# Designing a nanobody against ArcB

The target is the aerobic respiration control sensor protein ArcB, possibly just one domain of it.

Target sequence: MRTKKVYIVEDNPLNIELYLAILNQIENIEVFVEKQGDKGLNLIKLGDPDLCILDYDIPVLNGVKICKELRKIEKFQKIPIIVISSSPIKGNKDDIFREAGFDKWFEKPLNVKEFKNNITNLLFQN

Starting nanobody, numbered sequentially like the target rather than by an antibody scheme: EVQLQASGGGLVQAGGSLRLSCAASRSVLSDNLVGWYRQAPGKQRELVASILRSGAILYPDSVKGRFAISRDNAENTVYLQMNSLKPEDTAVYYCNTYVGYSKKFWGQGTQVTVSS

Predicted starting complex, target first:
């Protein structure tokens, strides 16, 4: 079974640990973590991701901008990219994230089972 | 480099209790993410409890209110207290720690069998 590569851009250590704890339930994955948006974008561009998980509120370059930059690159037009947000976005959240190119989005606090199942489906059912 | 040892499993009747222990060869459990996971034959690995470096604790709904994770820094040990055990809790239980977000270490598992 080929190991899937998951790239995470998130600056809050508590959130990183929650994601790692949940993702530890999934076999055959390797996880890469970066804490700054600009470094995260560069890490993803030079890498070989099967899934990108972006926090919305990342310093330097936010998750929406990272996603928009990636979707300009042919290599990353079909790669699943999701966003995790703790900030309510008035009325238009679906439109903002869809226009940026995200495939799915989640609000904090995360439901463990829901998050795990969605990540598994994105990595292995396509 | 880091060695984890899970112990405390066994056979218990439904409604009973067990306490699992996870000990480390180095003093790493007090400063890192630690988790208990279980796997029954033919099933995927399932998170049971996790304690973060901050002390924040995460439980999935399936065990909330029945299981309690705790950390003893003086003993370099993390415990899982399991109460009101059900046959569906039957599994091999593993402990895990993350060092620096990239280095994860798994312990050998301990079998828990709950008879009806």
């Amino acid at each position: 079974m080929r190991t899937k590569k998951v790239y995470i851009v998130e600056d809050n250590p508590l959130n990183i640990e929650l994601y790692l704890a949940i993702l530890n339930q999934i076999e055959n994955i390797e996880v890469f973590v970066e804490k700054q948006g600009d470094k995260g974008l560069n890490l993803i561009k030079l890498g070989d991701p099967d899934l990108c998980i972006l926090d919305y509120d990342i310093p330097v370059l936010n998750g929406v901008k990272i996603c928009k930059e990636l979707r300009k690159i042919e290599k990353f037009q079909k790669i699943p990219i999701i966003v995790i947000s703790s900030s309510p976005i008035k009325g238009n959240k679906d439109d903002i994230f869809r226009e940026a190119g995200f495939d799915k989005w989640f609000e904090k606090p995360l439901n463990v089972k829901e998050f795990k199942n969605n990540i598994t489906n994105l990595l292995f059912q396509n | 480099e880091v060695q984890l040892q899970a112990s405390g499993g066994g056979l218990v009747q439904a409604g009973g209790s067990l306490r699992l222990s996870c000990a480390a060869s180095r003093s790493v459990l007090s400063d890192n993410l630690v988790g208990w996971y279980r796997q029954a034959p033919g099933k995927q690995r399932e998170l049971v409890a996790s304690i973060l470096r901050s002390g924040a604790i995460l439980y999935p709904d399936s065990v909330k209110g029945r299981f309690a994770i705790s950390r003893d820094n003086a003993e370099n040990t993390v415990y899982l207290q399991m109460n009101s055990l059900k046959p569906e809790d039957t599994a091999v239980y593993y402990c895990n720690t993350y060092v620096g977000y990239s280095k994860k270490f798994w312990g050998q598992g301990t079998q828990v069998t709950v008879s009806s």

All structures and binding effects described here come from prediction, and none has been measured.

## 1. L33E

Each variant is compared with the template, the best design so far, which at first is the starting nanobody. Binder L33, in CDR1, packs against E17 on a target helix, and the change L33E gives it a negative charge.

Carrying L33E, the binder is predicted to bind far worse than the template. The variant has no reliable pose from which to read contacts. A likely cause is repulsion between the new carboxylate and that of target E17. The template stays.

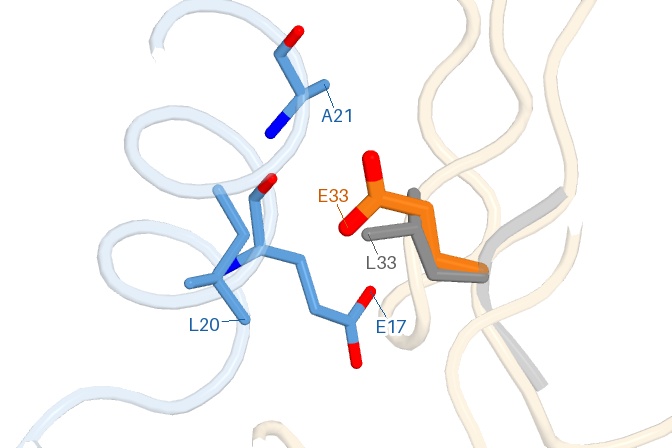
L33E laid onto the template's pose near target E17, L20 and A21, with the old side chain gray, the new one orange and target residues blue. Dashes in these pictures mark polar contacts in a single prediction; the discussion ignores those that don't recur across predictions.

## 2. L33H and L52E

This variant pairs L33H with L52E in CDR2. Both binder leucines touch target E17, and L52 also rests on target L14 and L18.

If the binder is edited this way, it is expected to bind much less strongly. Again the placement is uncertain. Glutamate at 52 would bring charge next to an acid and two leucines, a plausibly poor match, although the histidine may share the blame. Neither change is kept.

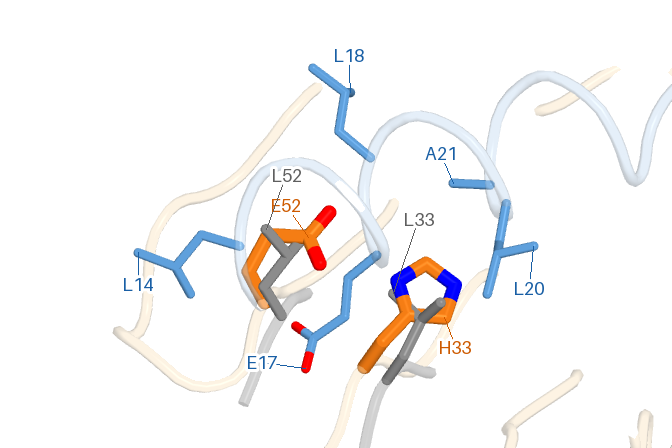
L33H and L52E beside target L14, E17, L18, L20 and A21.

## 3. L58M and Y101M

Binder L58, in CDR2, packs against target L18 and V112, while Y101, in CDR3, lies across target I16, L20 and K35. Both become methionine.

On this prediction, the two changes would make binding weaker. M58 retains only L18, and M101 only I16. Binder R45 gains a salt bridge to target E27, while binder R53 loses one to E17. Methionine is hydrophobic, but a thin, flexible chain probably covers these surfaces less well. The template is unchanged.

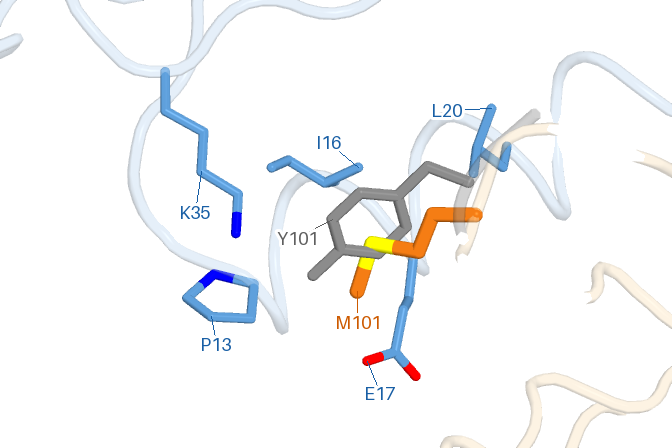
Y101M with target P13, I16, E17, L20 and K35.

## 4. N96S and Y98R

In the binder's CDR3, N96 hydrogen-bonds to target N24, and Y98 packs against L20 and N24. The changes are N96S and Y98R.

With this pair, the binder is predicted to fall far behind the template, and no dependable pose emerges. Serine may be too short to reach N24, or arginine may put charge too close to the nonpolar L20. The variant cannot separate these explanations, and it is dropped.

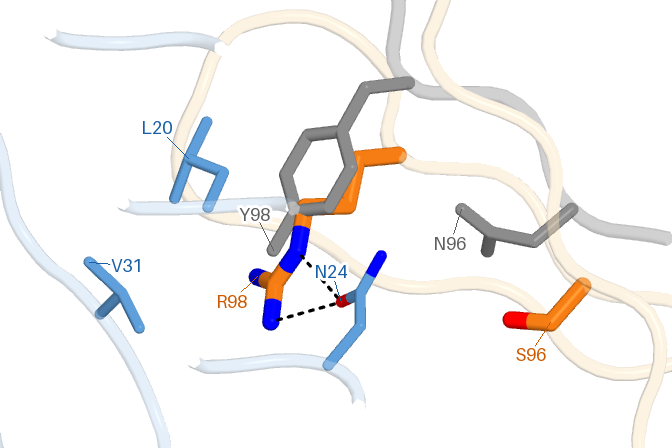
N96S and Y98R near target L20, N24 and V31.

## 5. R53T

Binder R53, in CDR2, engages target E17 through packing, a backbone hydrogen bond and a salt bridge. R53T substitutes a short, neutral side chain.

Edited by R53T, the binder is expected to bind more strongly. T53 keeps the packing and the backbone bond, and trades the salt bridge for a side-chain hydrogen bond to E17. An exposed salt bridge often yields little once the costs of shedding water and ordering a long side chain are paid. Threonine may satisfy the same acid more cheaply. This variant becomes the template.

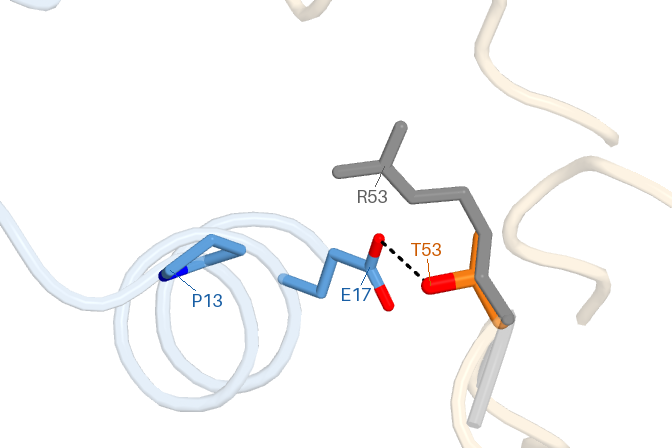
R53T next to target P13 and E17.

## 6. L58E and Y101V

In the new template, binder L58 still touches target L18 and V112, and Y101 covers I16, L20, V33 and K35. This variant makes the changes L58E and Y101V.

The prediction is that they would make binding far weaker, and the binder cannot be placed with confidence. Glutamate would face nonpolar residues, and valine is probably too small to span the tyrosine's patch. Either could be responsible, and both are discarded.

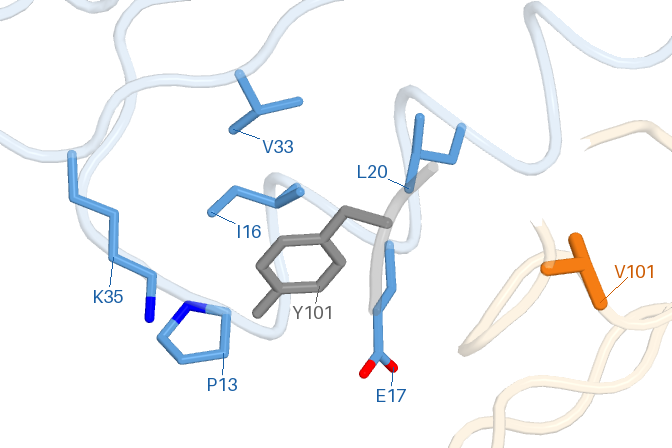
Y101V laid onto the template's pose, with target P13, I16, E17, L20, V33 and K35.

## 7. S50V

Binder S50, in CDR2, only grazes target A21. S50V makes the position slightly larger and nonpolar.

Carrying S50V, the binder is predicted to bind about as well as the template. V50 does pack against A21, but alanine offers little surface to bury, which may explain why the contact adds no clear benefit. Serine stays.

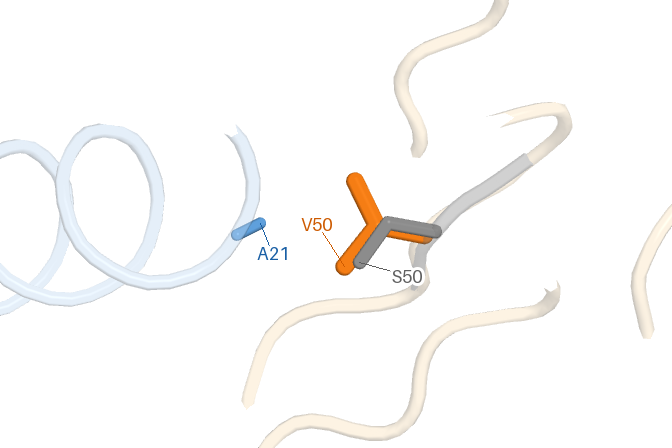
S50V facing target A21.

## 8. L52M and A56I

Binder L52 now packs against target L14 and E17, and A56, also in CDR2, makes marginal contact with L14. The changes are L52M and A56I.

With both in place, the binder is expected to bind just about as strongly. M52 touches E17 and L18, I56 takes over L14, and binder K104 gains a hydrogen bond to the backbone of target I29. The added contacts bring no evident gain, for reasons the structure leaves open. The template stands.

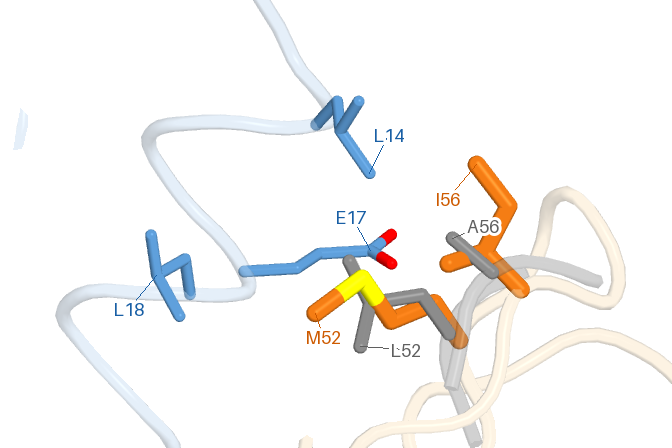
L52M and A56I alongside target L14, E17 and L18.

## 9. L52W

The single change L52W sets a large aromatic side chain where the binder's leucine meets target L14 and E17.

On this prediction, L52W would make binding essentially no different. W52 reaches L14, E17 and L18. Binder L33 adds contact with L20, and Y101 packs against and hydrogen-bonds to E17, but binder L58 loses both L18 and V112. The gains and losses may roughly cancel, and the change is not kept.

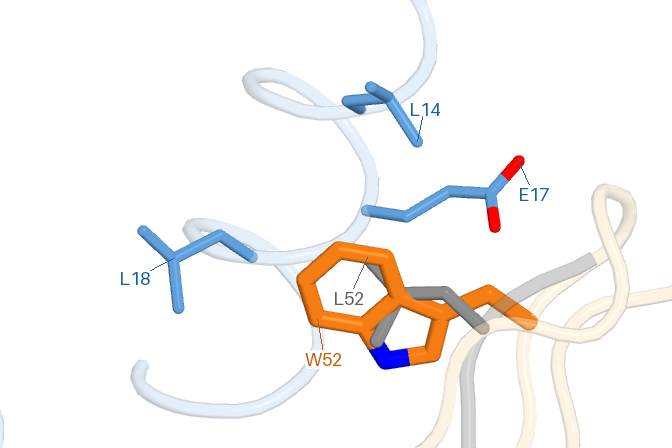
L52W among target L14, E17 and L18.

## 10. L52F and Y98V

L52F puts a phenyl ring at the binder position touching target L14 and E17. Y98V shrinks the CDR3 residue that packs against target L20 and N24.

Carrying these changes, the binder is predicted to bind better than the template. F52 packs against E17 and L18, while V98 only brushes L20 and N24. Elsewhere, binder L33 gains L20, R45 gains Q25, and K104 hydrogen-bonds to the backbone of I29, although L58 leaves L18.

The ring may fit the helix well, or removing the tyrosine may let its neighbors settle closer. Neither change is tested alone, so the credit belongs to the pair. Both join R53T in the new template.

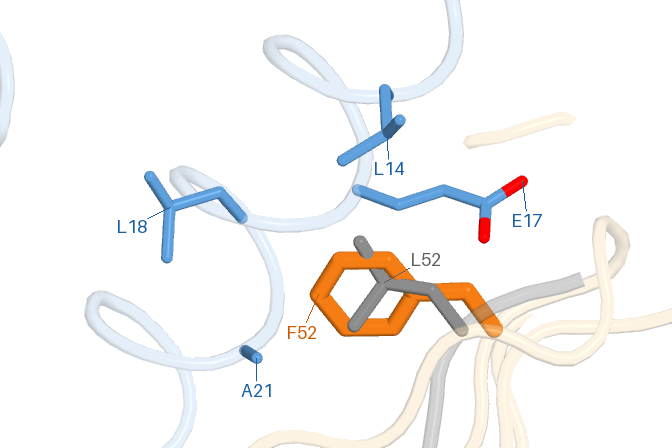
L52F with target L14, E17, L18 and A21.

## 11. L33G and Y101F

Binder L33 now rests on target E17 and L20, and Y101 on I16, L20, V33 and K35. L33G removes a whole side chain, and Y101F removes a hydroxyl.

If edited this way, the binder is expected to bind less strongly. G33 makes only a backbone hydrogen bond to E17, and F101 exchanges V33 for P13. Binder R45 loses its packing on Q25, and K104 its bond to I29. The missing leucine is a plausible cause, but the hydroxyl may matter too. The template is retained.

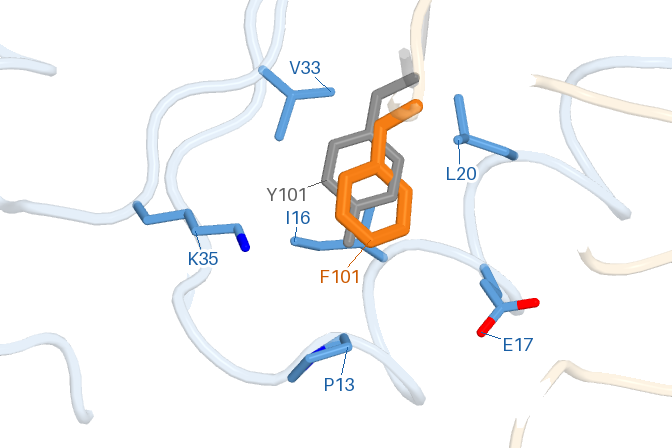
Y101F over target P13, I16, E17, L20, V33 and K35.

## 12. L33R and Y101I

The same binder positions, which share target L20, now receive L33R and Y101I.

The prediction is that this pair would make binding much weaker. R33 packs against E17, L20 and A21 but forms no salt bridge with the acid. I101 keeps L20 and V33 and gives up I16 and K35. Binder L58 regains L18, K104 moves from I29 to N24, and R45 loses Q25. A partly buried, unpaired charge and poorer coverage at 101 could both be costly. Neither change goes forward.

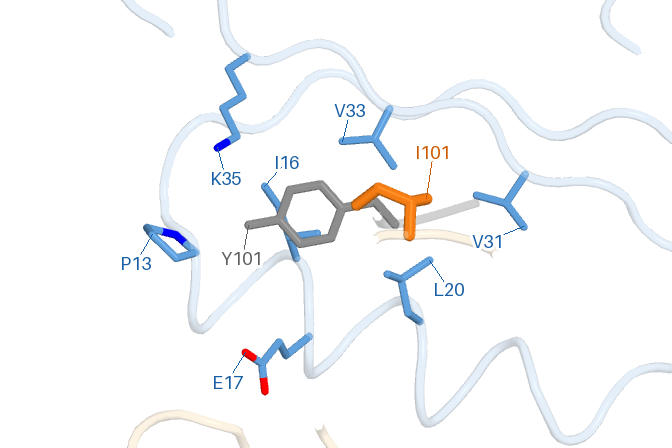
Y101I near target P13, I16, E17, L20, V31, V33 and K35.

## 13. L33I and F52Y

L33I moves the branch point of the binder side chain that touches target E17 and L20. F52Y adds a hydroxyl to the ring lying against E17 and L18.

With these changes, the binder is predicted to bind worse than the template. I33 loses L20, while Y52 adds L14 but no hydrogen bond to the target. Isoleucine's shape may limit its reach, or the hydroxyl may sit poorly among leucines. The template stays.

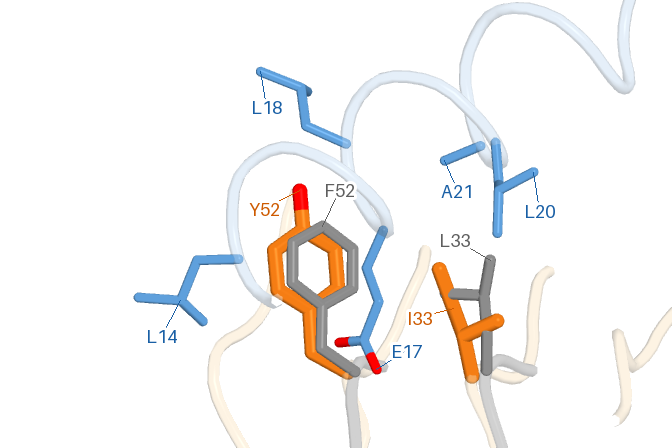
L33I and F52Y beside target L14, E17, L18, L20 and A21.

## 14. F52Y and Y101Q

F52Y, at the binder's contact with target E17 and L18, is now combined with Y101Q, which replaces the ring covering I16, L20, V33 and K35.

So edited, the binder is expected to bind far less strongly. Y52 makes the same contacts as in the previous variant, and Q101 holds only I16 and L20. Because both variants carry F52Y, the larger loss suggests that a polar, flexible glutamine at 101 costs more than isoleucine at 33. Both changes are set aside.

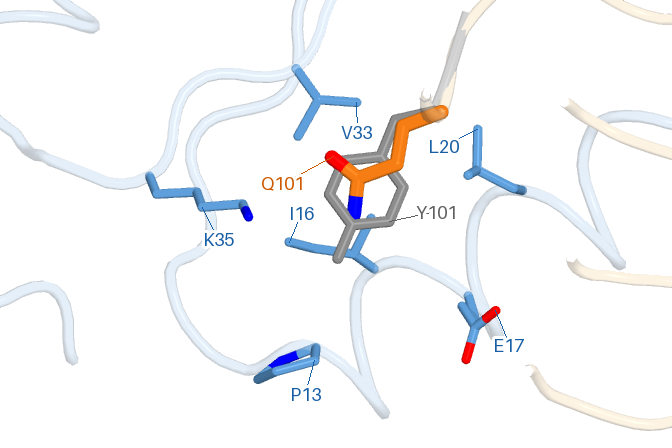
Y101Q with target P13, I16, E17, L20, V33 and K35.

## 15. F52W

F52W alone enlarges the binder ring that packs against target E17 and L18.

On this prediction, F52W would make binding weaker. W52 keeps both contacts and adds L14, so the contacts do not explain the loss. Tryptophan matched leucine in an earlier template but trails phenylalanine in this one, perhaps because its bulk fits less comfortably. Phenylalanine stays.

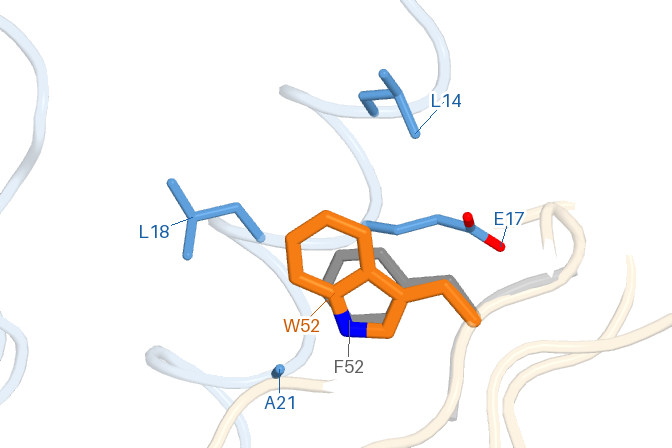
F52W against target L14, E17, L18 and A21.

## 16. T53Y and Y101M

Binder T53 packs against target E17 and hydrogen-bonds to it through both backbone and side chain, while Y101 spans I16, L20, V33 and K35. The changes are T53Y and Y101M.

Carrying them, the binder is predicted to bind worse than the template. Y53 keeps only the backbone bond, probably because its hydroxyl lies too far out to replace threonine's. M101 loses L20 and V33. Either loss could account for the result, and the template is unchanged.

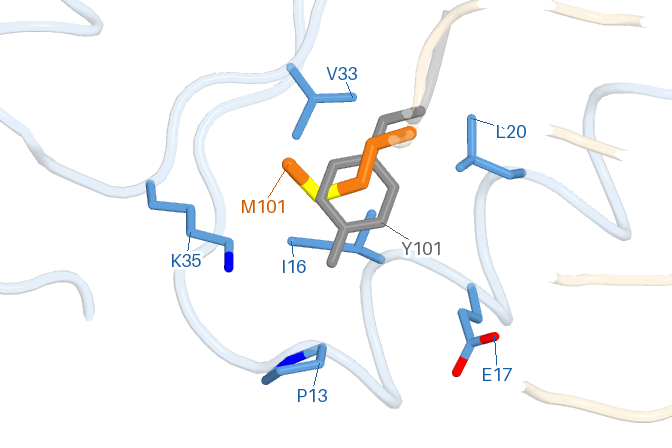
Y101M beside target P13, I16, E17, L20, V33 and K35.

## 17. F52G and Y101W

F52G strips away the binder side chain on target E17 and L18, and Y101W enlarges the ring on I16, L20, V33 and K35.

If the binder takes both changes, it is expected to bind less strongly. G52 scarcely reaches E17, and W101 loses K35. Binder L58 returns to L18, while R45 loses Q25. The gap at 52 is a likely cost, though the effect of tryptophan cannot be separated from it. The variant is not kept.

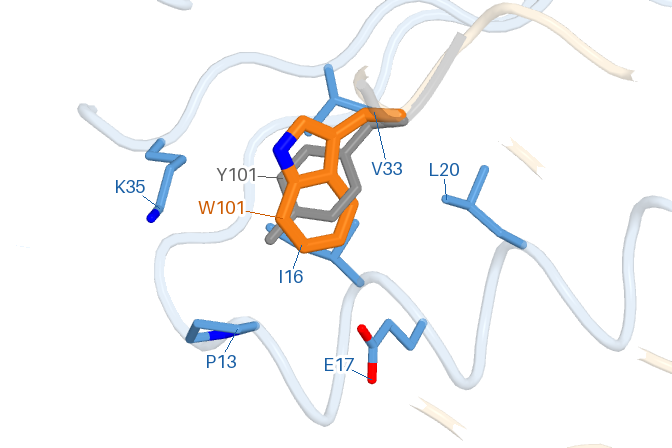
Y101W across target P13, I16, E17, L20, V33 and K35.

## The final design

The best design is variant 10, which carries L52F, R53T and Y98V. It is predicted to bind far better than the starting nanobody, and its interface is modelled with confidence.

Final sequence: EVQLQASGGGLVQAGGSLRLSCAASRSVLSDNLVGWYRQAPGKQRELVASIFTSGAILYPDSVKGRFAISRDNAENTVYLQMNSLKPEDTAVYYCNTVVGYSKKFWGQGTQVTVSS

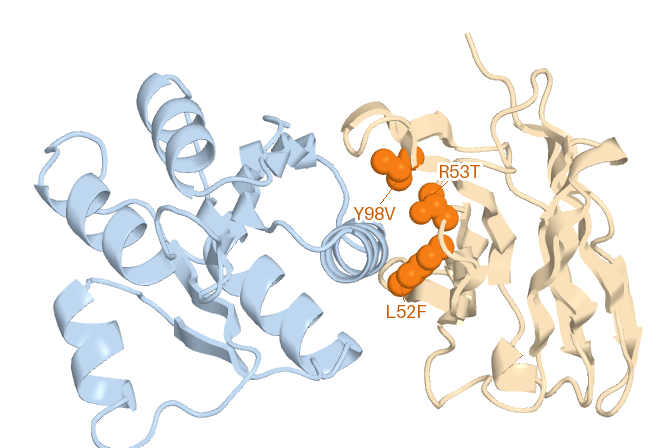
The final complex, with the target pale blue, the binder pale orange and the side chains that differ from the start as orange spheres.

## What this target wants from a binder

The predictions favor a binder that covers the helix from target I16 to Q25, with nonpolar packing toward one end and hydrogen bonds toward the other.

Around target E17, they favor a compact hydrogen-bonding side chain at binder 53, where threonine beats arginine. They also favor leucine at 33, reaching E17 and L20, and phenylalanine at 52, reaching E17 and L18, in combination with a small valine at 98. Tyrosine at 101 spans target I16, L20, V33 and K35. Every variant replacing it is predicted to bind worse, although each also carries a second change.

At the other end, binder Y37, R45 and N96 hydrogen-bond to target N24, and W106 packs against it. Y37 also bonds to the backbone of A21, L47 to Q25, Q44 to K116, and K104 to the backbone of I29. Much of this network comes from the framework, and only N96 is varied, so the case for preserving it rests mainly on the modelled structure.

The predictions argue against an acid at 33 and, less directly, against charge at 52, 58 or 98 and the loss of the ring at 101. They do not reward bulk for its own sake: valine at 50 and tryptophan at 52 both add contact without improving predicted binding.